An antibody Fv against a Strongyloidea MIF4G domain-containing protein

The binder covers a largely helical, arginine-rich surface of this Strongyloidea MIF4G domain-containing protein, along with neighboring loops. The structures here are models, so every effect on binding is a prediction rather than a measurement.

Target: MSCLQTNSSGIALSSCVLALLLNDYRNRLEVRRRSRLMFRNSVKALFEMYVTFLQIDSCVAKCLVKPMFQCLDVLVDNNPDSDDLVTMGVLMTDHGATLNNINSYLMDRLVVKMRSKICSDDEQMNGYIRRIFLHVLDLWAFGWNELTIPESLTMTYPTVEHKESPPPERKKHVVKKEFGSKESVV

Starting Fv: VH: QVQLQQSGAELMNPGASVKISCKSTGYTFTDYSIEWVKQRPGHGLEWMGEIQTDSGYTNHNEKFKGKAIFTADASSNTAYMELSSLTSEDSAVYYCARLVVLDDSPDNYWGQGTLVTVSA VL: DVLMTQTPLSLPVSLGDQASISCRSSQTLEDDDDQTYLEWYLQKPGQSPKLLIYKLSNRFSGVPDRVSGSGSGTDFTLKISRVEAEDLGVYYCFQLFKYPLTFGGGTKLEIK

Predicted starting complex, target first:
């Protein structure tokens, strides 16, 4: 790759950025060993690049699919920490419909791994992550349609004088948006 | 020039604790993880775990959970390993290393080793 | 844990001989992109380990052509075509594919 020797067009610069991203993918285990944060950011960038190239050059977008699935697998199944699991769950929430349409077999395998994590006693799992994973499972079960919680299920019950907690802040959806908005470019 | 400089040899009593330092020079300390490796006399090499110097995230070989604690101080470019409740099994040379595996430009740097001897 | 088994434990040779060291892993070290996360190190007495081979077969900088790595899946071999005095020491294979990272038990290359 010769990014420094290409001066003529934005196409050449886009090729350099793509090549750098794919180089990080090829070296993903080392990138992750150096910094879990840098790895997570490279995965988020990979997904953003996929979305961008769907509208520009679908052949390039197709080349990113295998990397996307492989990186999700790393985040859920290769010695994950809590932030890896949150990132995995948010990316599945945001992109699961698209990935399922591309390859439902690989998606089903990822979902099985997510289900296994929900049931595990692993230290990195907590109620927050389980809720994110359960939201993904609900999307998967309902064909990746946007979930709408019925009004009757969002009520806080005044029986008994509770005070209520507000509906859990719609944390499933809010958490999805918050995680999506936390992405950063590295 | 990249260097990992470790603290000197330690002679310790059983049950004590020891803290080994690994000072990095010649690169941006927070860009790379530091690995810790144990070598007992007459035995092979054993990976103990690692610390990501940007976040302080640690990952241990299960065998050394509870025995070793890894820390890093970015202001001094130094990683540390503390060994607790020392026994004769802890007598070994301990290395810090910066391991990089890239297709185009692998980098591999090891400290000189720190001998820890636990007296009977 | 990935178990790394080296054979032989000791390999006596004469200078100029070919040497061959075996390493076997308890599971594959190959990813879905056909990269194999196996390294070979040489440790001379009183020194830190020095990298010889990374990603199965790539020679590290300064390593002579007479040292080569090969293998597939779970079976790996380091070959030295003409042993010189500077090749003597203990050789370790090392896998970086799965945590915990693990070394082989070592093979001492020594003059018979």
């Amino acid at each position: 790759m010769s990014c420094l020797q290409t001066n003529s067009s934005g196409i050449a610069l886009s090729s350099c950025v793509l090549a750098l991203l794919l180089n990080d993918y090829r070296n993903r285990l080392e990138v992750r060993r150096r910094s879990r944060l840098m790895f997570r950011n490279s995965v988020k960038a990979l997904f953003e690049m996929y979305v961008t190239f769907l509208q520009i050059d679908s052949c390039v977008a197709k080349c990113l699919v295998k990397p996307m699935f492989q990186c999700l697998d790393v985040l859920v199944d290769n010695n994950p920490d809590s932030d890896d699991l949150v990132t995995m769950g948010v990316l599945m929430t945001d992109h699961g419909a698209t990935l399922n349409n591309i390859n439902s077999y690989l998606m089903d395998r990822l979902v099985v791994k997510m289900r296994s994590k929900i049931c595990s006693d692993d230290e990195q799992m907590n109620g927050y992550i389980r809720r994110i994973f359960l939201h993904v499972l609900d999307l998967w079960a309902f064909g990746w349609n946007e979930l709408t919680i019925p009004e009757s299920l969002t009520m806080t019950y005044p029986t008994v004088e509770h005070k209520e907690s507000p509906p859990p802040e719609r944390k499933k959806h809010v958490v999805k948006k918050e995680f999506g908005s936390k992405e950063s470019v590295v | 020039q990249v260097q990992l400089q470790q603290s000197g040899a330690e002679l310790m009593n059983p049950g004590a604790s020891v803290k080994i330092s690994c000072k990095s020079t010649g690169y941006t300390f927070t860009d790379y993880s530091i690995e810790w490796v144990k070598q007992r006399p007459g035995h092979g090499l054993e990976w103990m775990g690692e610390i990501q110097t940007d976040s302080g995230y640690t990952n241990h070989n299960e065998k050394f959970k509870g025995k070793a604690i890894f820390t890093a101080d970015a202001s001094s470019n130094t990683a540390y390993m503390e060994l607790s409740s020392l026994t004769s099994e802890d007598s070994a040379v301990y290395y810090c290393a910066r391991l990089v595996v890239l297709d185009d430009s692998p980098d591999n740097y090891w400290g000189q080793g720190t001998l820890v001897t636990v007296s009977a | 844990d990935v178990l790394m088994t080296q054979t032989p434990l000791s390999l006596p040779v004469s200078l100029g001989d070919q040497a061959s060291i075996s390493c076997r892993s308890s599971q594959t070290l190959e990813d879905d992109d056909d990269q194999t996360y196996l390294e070979w190190y040489l440790q001379k007495p009183g020194q830190s380990p020095k990298l010889l081979i990374y990603k199965l077969s790539n020679r590290f900088s300064g390593v002579p052509d007479r040292v080569s790595g090969s293998g597939s899946g779970t079976d790996f071999t380091l070959k030295i075509s003409r042993v010189e005095a500077e090749d003597l020491g203990v050789y370790y294979c090392f896998q970086l594919f799965k945590y915990p990272l693990t070394f082989g038990g070592g093979t001492k290359l020594e003059i018979k």

Numbering is sequential along each chain. Binder residues are marked heavy or light, and all others belong to the target. Each trial modifies the parent, the best design so far, which stays unless a replacement is stated.

Trial 1. Problem: Light Leu96 rests against Arg33, and light Tyr99 against Asn79. What happens with glutamate in place of light Leu96 and threonine in place of light Tyr99? Solution: The pair is predicted to be neutral. The glutamate forms a salt bridge with Arg33 but sits near the like-charged Glu30, while the threonine finds no steady partner. Gains and losses may cancel.

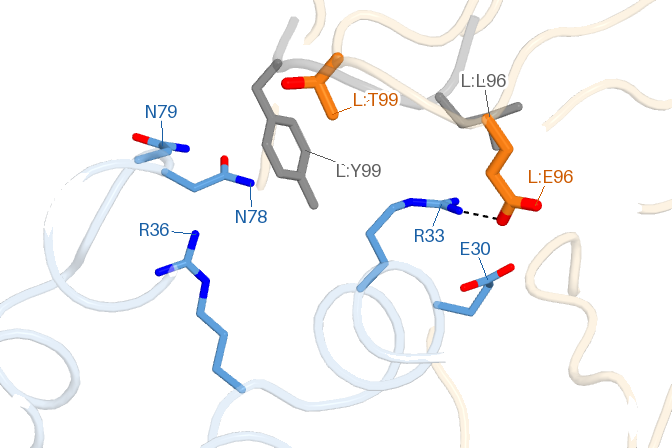
Glutamate in place of light Leu96 and threonine in place of light Tyr99 near Glu30, Arg33 and Asn79, with old side chains gray, new ones orange and target residues blue. The close-ups each come from a single predicted structure, whose polar contacts are dashed; only those that persist from model to model count as bonds in the text.

Trial 2. Problem: Heavy Tyr32 lies against Arg34. How does phenylalanine in its place fare? Solution: It scores level with the parent. The ring now only grazes Arg34, suggesting that this contact contributes little.

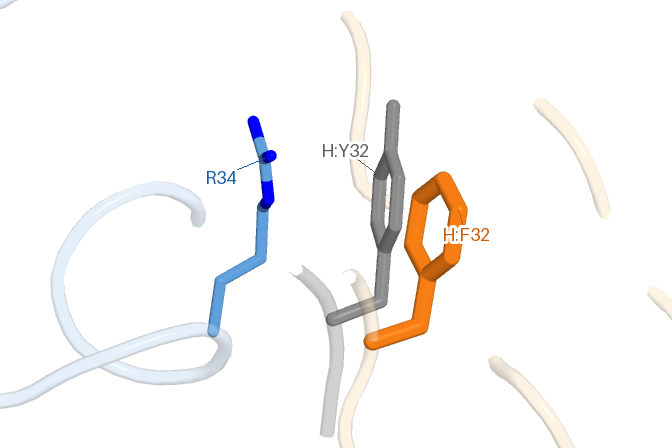
Phenylalanine in place of heavy Tyr32, beside Arg34.

Trial 3. Problem: Heavy Ser33 hydrogen-bonds to the Arg33 backbone, while heavy Tyr57 bonds to Arg36 and packs against it and Asp81. What follows from valine in place of heavy Ser33 and phenylalanine in place of heavy Tyr57? Solution: The pair comes out behind in the prediction. Both new residues pack against the target, but the hydrogen bonds go with the hydroxyls. The pose shifts, and heavy Gln52 loses its bond to the Arg36 backbone. Either mutation could be responsible.

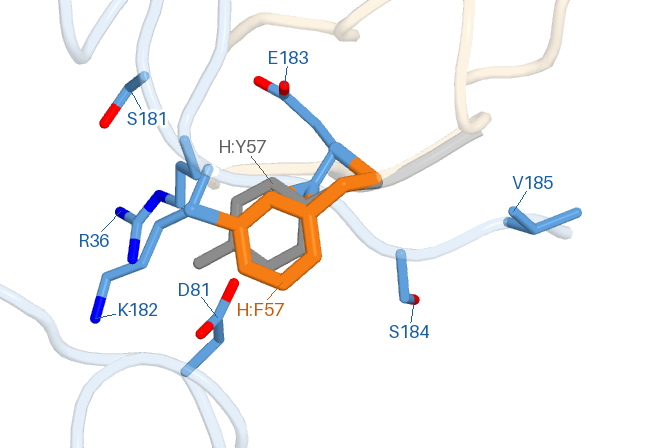
Phenylalanine in place of heavy Tyr57 near Arg36 and Asp81, with the old binder laid onto the new pose.

Trial 4. Problem: Heavy Asp31 just brushes Arg34. What does asparagine in its place do? Solution: The calculation is indifferent, although the pose shifts. The contact stays marginal, so the charge seems dispensable in this parent.

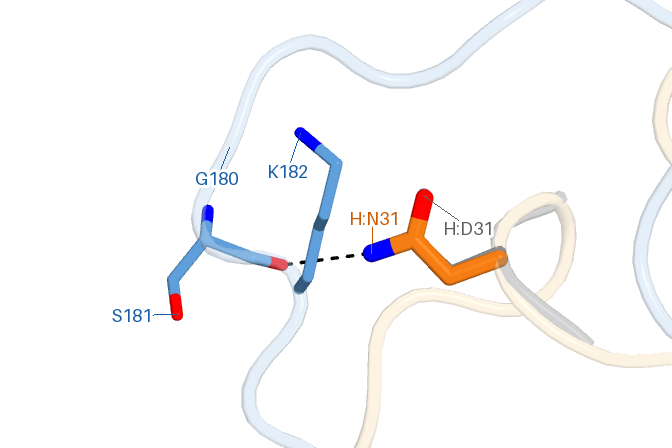
Asparagine in place of heavy Asp31 near Gly180, Ser181 and Lys182, with the old binder laid onto the new pose.

Trial 5. Problem: Heavy Asp104 grazes Asn23, and light Tyr99 meets Asn79. What about serine in place of heavy Asp104 and lysine in place of light Tyr99? Solution: The calculation strongly disfavors them. No reliable pose emerges, so new contacts cannot be read. Both mutations make the binder more positive, which may suit an arginine-rich surface poorly.

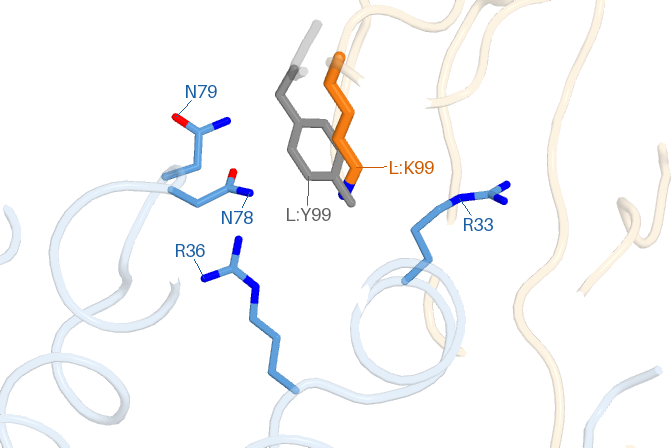
Lysine in place of light Tyr99, with Arg33, Arg36 and Asn79.

Trial 6. Problem: Heavy Tyr32 touches Arg34, and light Tyr37 touches Leu29. How do aspartate in place of heavy Tyr32 and phenylalanine in place of light Tyr37 compare with the parent? Solution: They come out about even in the prediction. The aspartate makes a salt bridge with Arg34, and the phenylalanine keeps the Leu29 packing. Light Asp32 loses its backbone bond to Lys66, perhaps offsetting any gain.

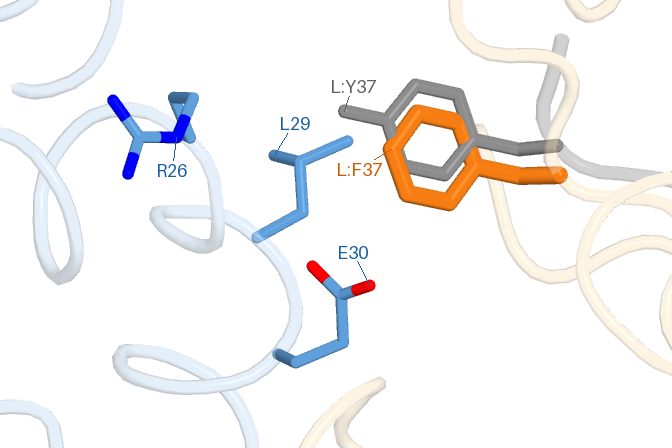
Phenylalanine in place of light Tyr37, near Arg26, Leu29 and Glu30.

Trial 7. Problem: Light Tyr99 packs against Asn79. What is the effect of arginine in its place? Solution: It is predicted to be deleterious. The new positive charge lies close to Arg33 and Arg36, making repulsion the likely cause. The lysine of trial 5 may suffer similarly.

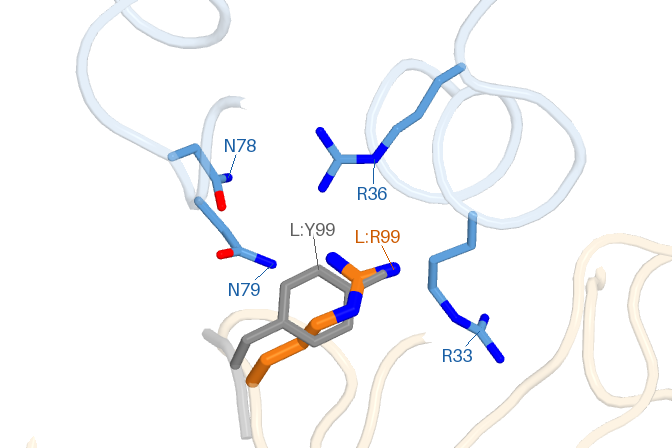
Arginine in place of light Tyr99, near Arg33, Arg36 and Asn79.

Trial 8. Problem: Light Gln35 hydrogen-bonds to the Arg26 backbone. How does asparagine in its place perform? Solution: The prediction hardly moves. The shorter amide makes no lasting contact, so that bond appears to matter little.

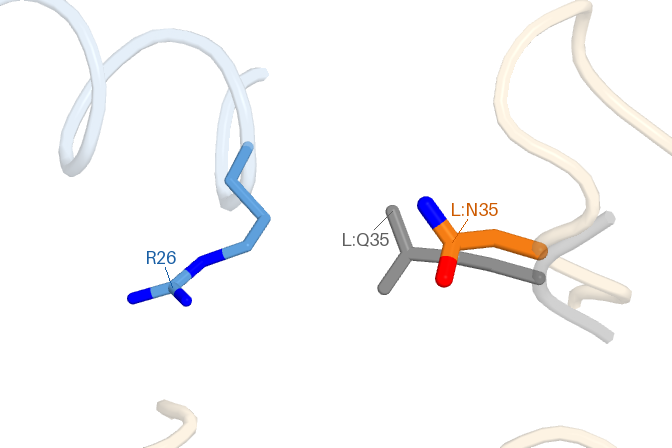
Asparagine in place of light Gln35, beside Arg26.

Trial 9. Problem: Heavy Val100 sits against Glu30. What comes of serine in its place? Solution: It scores about the same as the parent. Serine only skims Glu30, Arg33 and Arg34, but a new backbone hydrogen bond from heavy Leu99 to Arg33 may compensate.

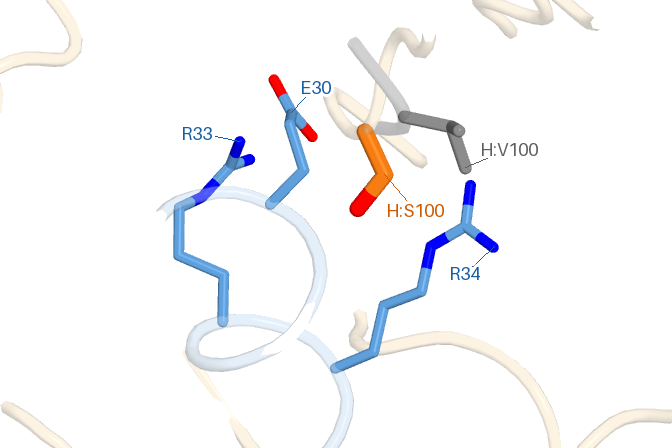
Serine in place of heavy Val100, near Glu30, Arg33 and Arg34.

Trial 10. Problem: Heavy Tyr57 bonds to Arg36 and lies against it and Asp81. What does phenylalanine in its place do alone? Solution: The mutation is predicted to be neutral. Packing persists without the hydrogen bond, which points to heavy Val33, or the combination, as the trouble in trial 3.

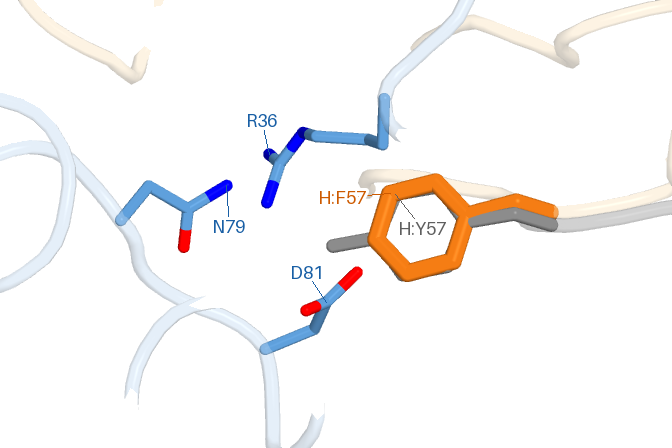
Phenylalanine in place of heavy Tyr57, near Arg36, Asn79 and Asp81.

Trial 11. Problem: The ring of heavy Tyr57 covers Arg36 and Asp81. What about asparagine in its place? Solution: Neither design is favored by the calculation. Only a faint touch on Asp81 remains, so even the ring seems optional.

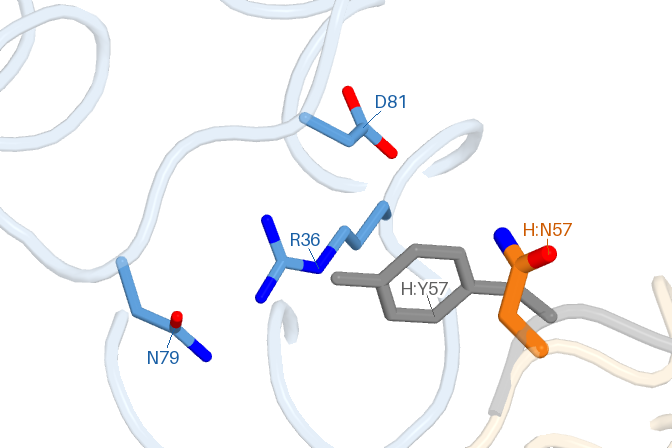
Asparagine in place of heavy Tyr57, near Arg36, Asn79 and Asp81.

Trial 12. Problem: Heavy Ser33 bonds to the Arg33 backbone, and heavy Asp103 forms a salt bridge with Arg26. What results from leucine in place of heavy Ser33 and asparagine in place of heavy Asp103? Solution: The pair scores below the parent. Leucine packs against Arg33 and Arg34, and asparagine trades the salt bridge for a hydrogen bond to Asn27. The pose shifts, and heavy Gln52 loses its bonds to the Arg32 and Arg33 backbone. As in trial 3, a larger, nonpolar residue at heavy 33 may displace this network, though the lost charge could also contribute.

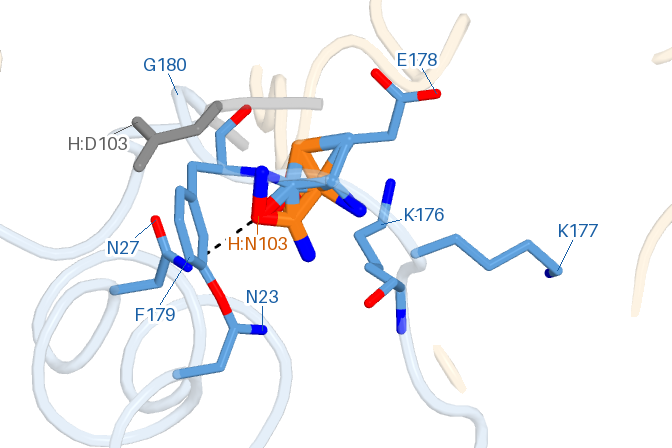
Asparagine in place of heavy Asp103 near Asn23 and Asn27, with the old binder laid onto the new pose.

Trial 13. Problem: Heavy Leu102 rests on Asn27 and Glu30. How does phenylalanine in its place fare? Solution: It comes out ahead in the prediction and becomes the parent. The ring keeps those contacts and reaches Val31 and Arg34, while light Lys55 gains a salt bridge with Glu30. Broader coverage of the helix probably explains the gain.

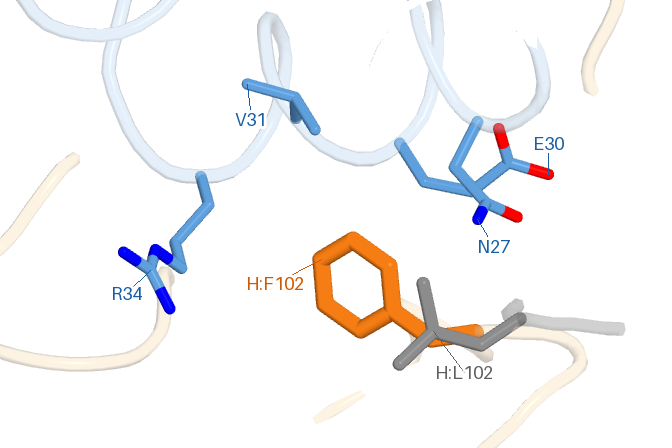
Phenylalanine in place of heavy Leu102, with Asn27, Glu30, Val31 and Arg34.

Trial 14. Problem: Neither heavy Thr30 nor heavy Leu99 steadily touches the target. What happens with lysine in place of heavy Thr30 and methionine in place of heavy Leu99? Solution: The calculation favors the pair, and both pass into the parent. Lysine makes no steady contact and methionine only brushes Arg33, but heavy Glu35 gains a salt bridge with Arg33. The benefit may be indirect and cannot be assigned to either mutation.

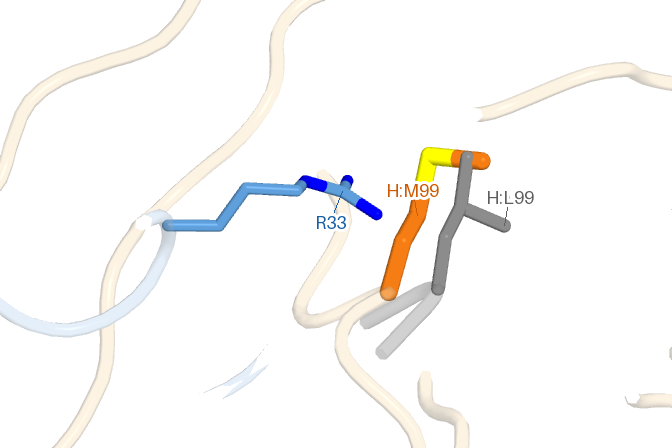
Methionine in place of heavy Leu99, beside Arg33.

Trial 15. Problem: Heavy Phe102 now covers Glu30, Val31 and Arg34, and light Tyr99 meets Asn79. What follows from leucine in place of heavy Phe102 and aspartate in place of light Tyr99? Solution: Together they are predicted to be neutral. Leucine gives up Val31, and the aspartate pairs with Arg33 as heavy Glu35 loses its bridge there. The acid may make up for the missing ring, but it is not tested alone.

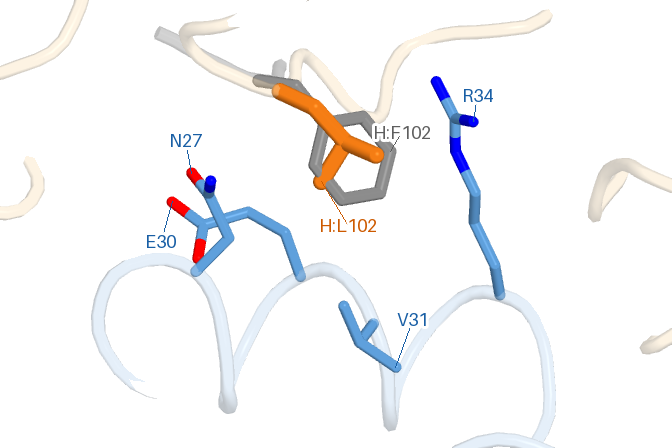
Leucine in place of heavy Phe102, with Asn27, Glu30, Val31 and Arg34.

Trial 16. Problem: In this parent, light Leu96 only grazes Leu29 and Arg33. What does tyrosine in its place do? Solution: It scores above the parent and replaces it. Tyrosine packs against Glu30 and Arg33 and hydrogen-bonds to Glu30, although heavy Glu50 loses a salt bridge with Arg33. An uncharged polar ring plausibly suits these opposite charges better than the glutamate of trial 1.

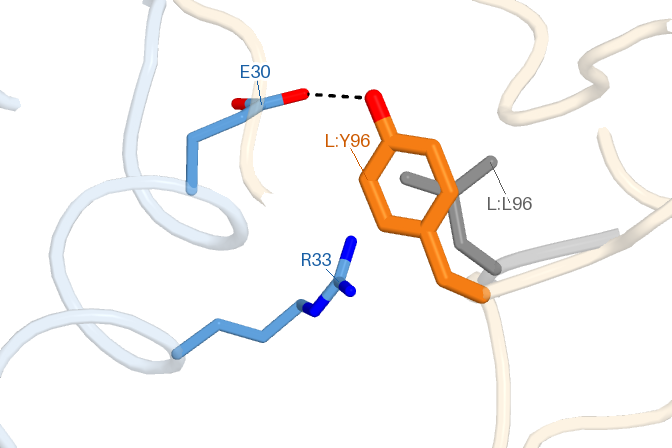
Tyrosine in place of light Leu96, with Glu30 and Arg33.

Trial 17. Problem: Heavy Val100 now packs against Glu30 and Arg33. What is the effect of glutamine in its place? Solution: It is disfavored by the calculation. Glutamine keeps Arg33 but loses Glu30, and new salt bridges elsewhere do not compensate. Since serine is tolerated in an earlier parent, length may matter more than polarity.

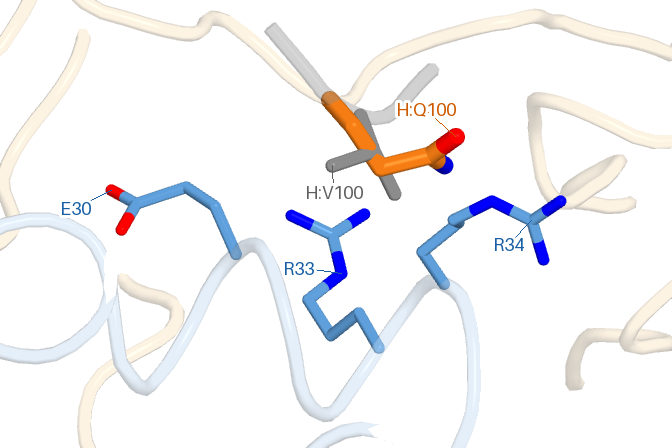
Glutamine in place of heavy Val100, near Glu30, Arg33 and Arg34.

The best design comes from trial 16 and carries heavy Lys30, Met99 and Phe102 with light Tyr96. It scores far above the start in the prediction, with a confidently modeled interface.

Final Fv: VH: QVQLQQSGAELMNPGASVKISCKSTGYTFKDYSIEWVKQRPGHGLEWMGEIQTDSGYTNHNEKFKGKAIFTADASSNTAYMELSSLTSEDSAVYYCARMVVFDDSPDNYWGQGTLVTVSA VL: DVLMTQTPLSLPVSLGDQASISCRSSQTLEDDDDQTYLEWYLQKPGQSPKLLIYKLSNRFSGVPDRVSGSGSGTDFTLKISRVEAEDLGVYYCFQYFKYPLTFGGGTKLEIK

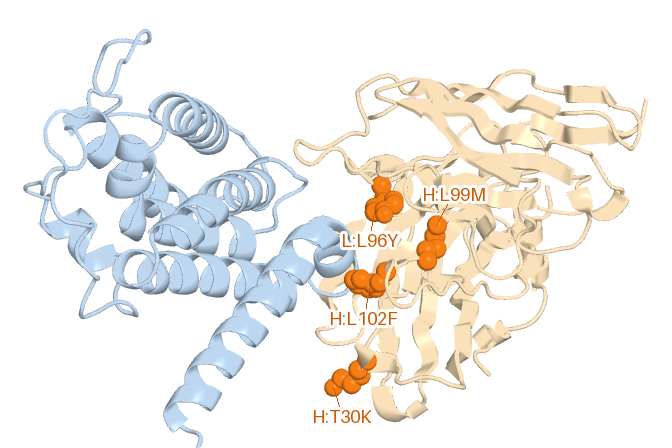
The final complex, with the target pale blue, the binder pale orange and side chains that differ from the start as orange spheres.

The predictions favor aromatic side chains against the helix around Glu30: phenylalanine at heavy 102 to reach Val31 and Arg34, and tyrosine at light 96 to span Glu30 and Arg33. They also favor heavy Lys30 and Met99 as a pair. Heavy Ser33 and Gln52 appear to anchor the pose by bonding to the target's backbone. Acids at heavy 35 and 103 and light 31 and 33 meet Arg33, Arg26, Arg28 and Lys66 in the model, though none is tested alone.

Heavy 32, heavy 57 and light 35 tolerate the replacements tried. The calculation argues against positive charge at light 99, a long side chain at heavy 100 and, less certainly, larger nonpolar residues at heavy 33.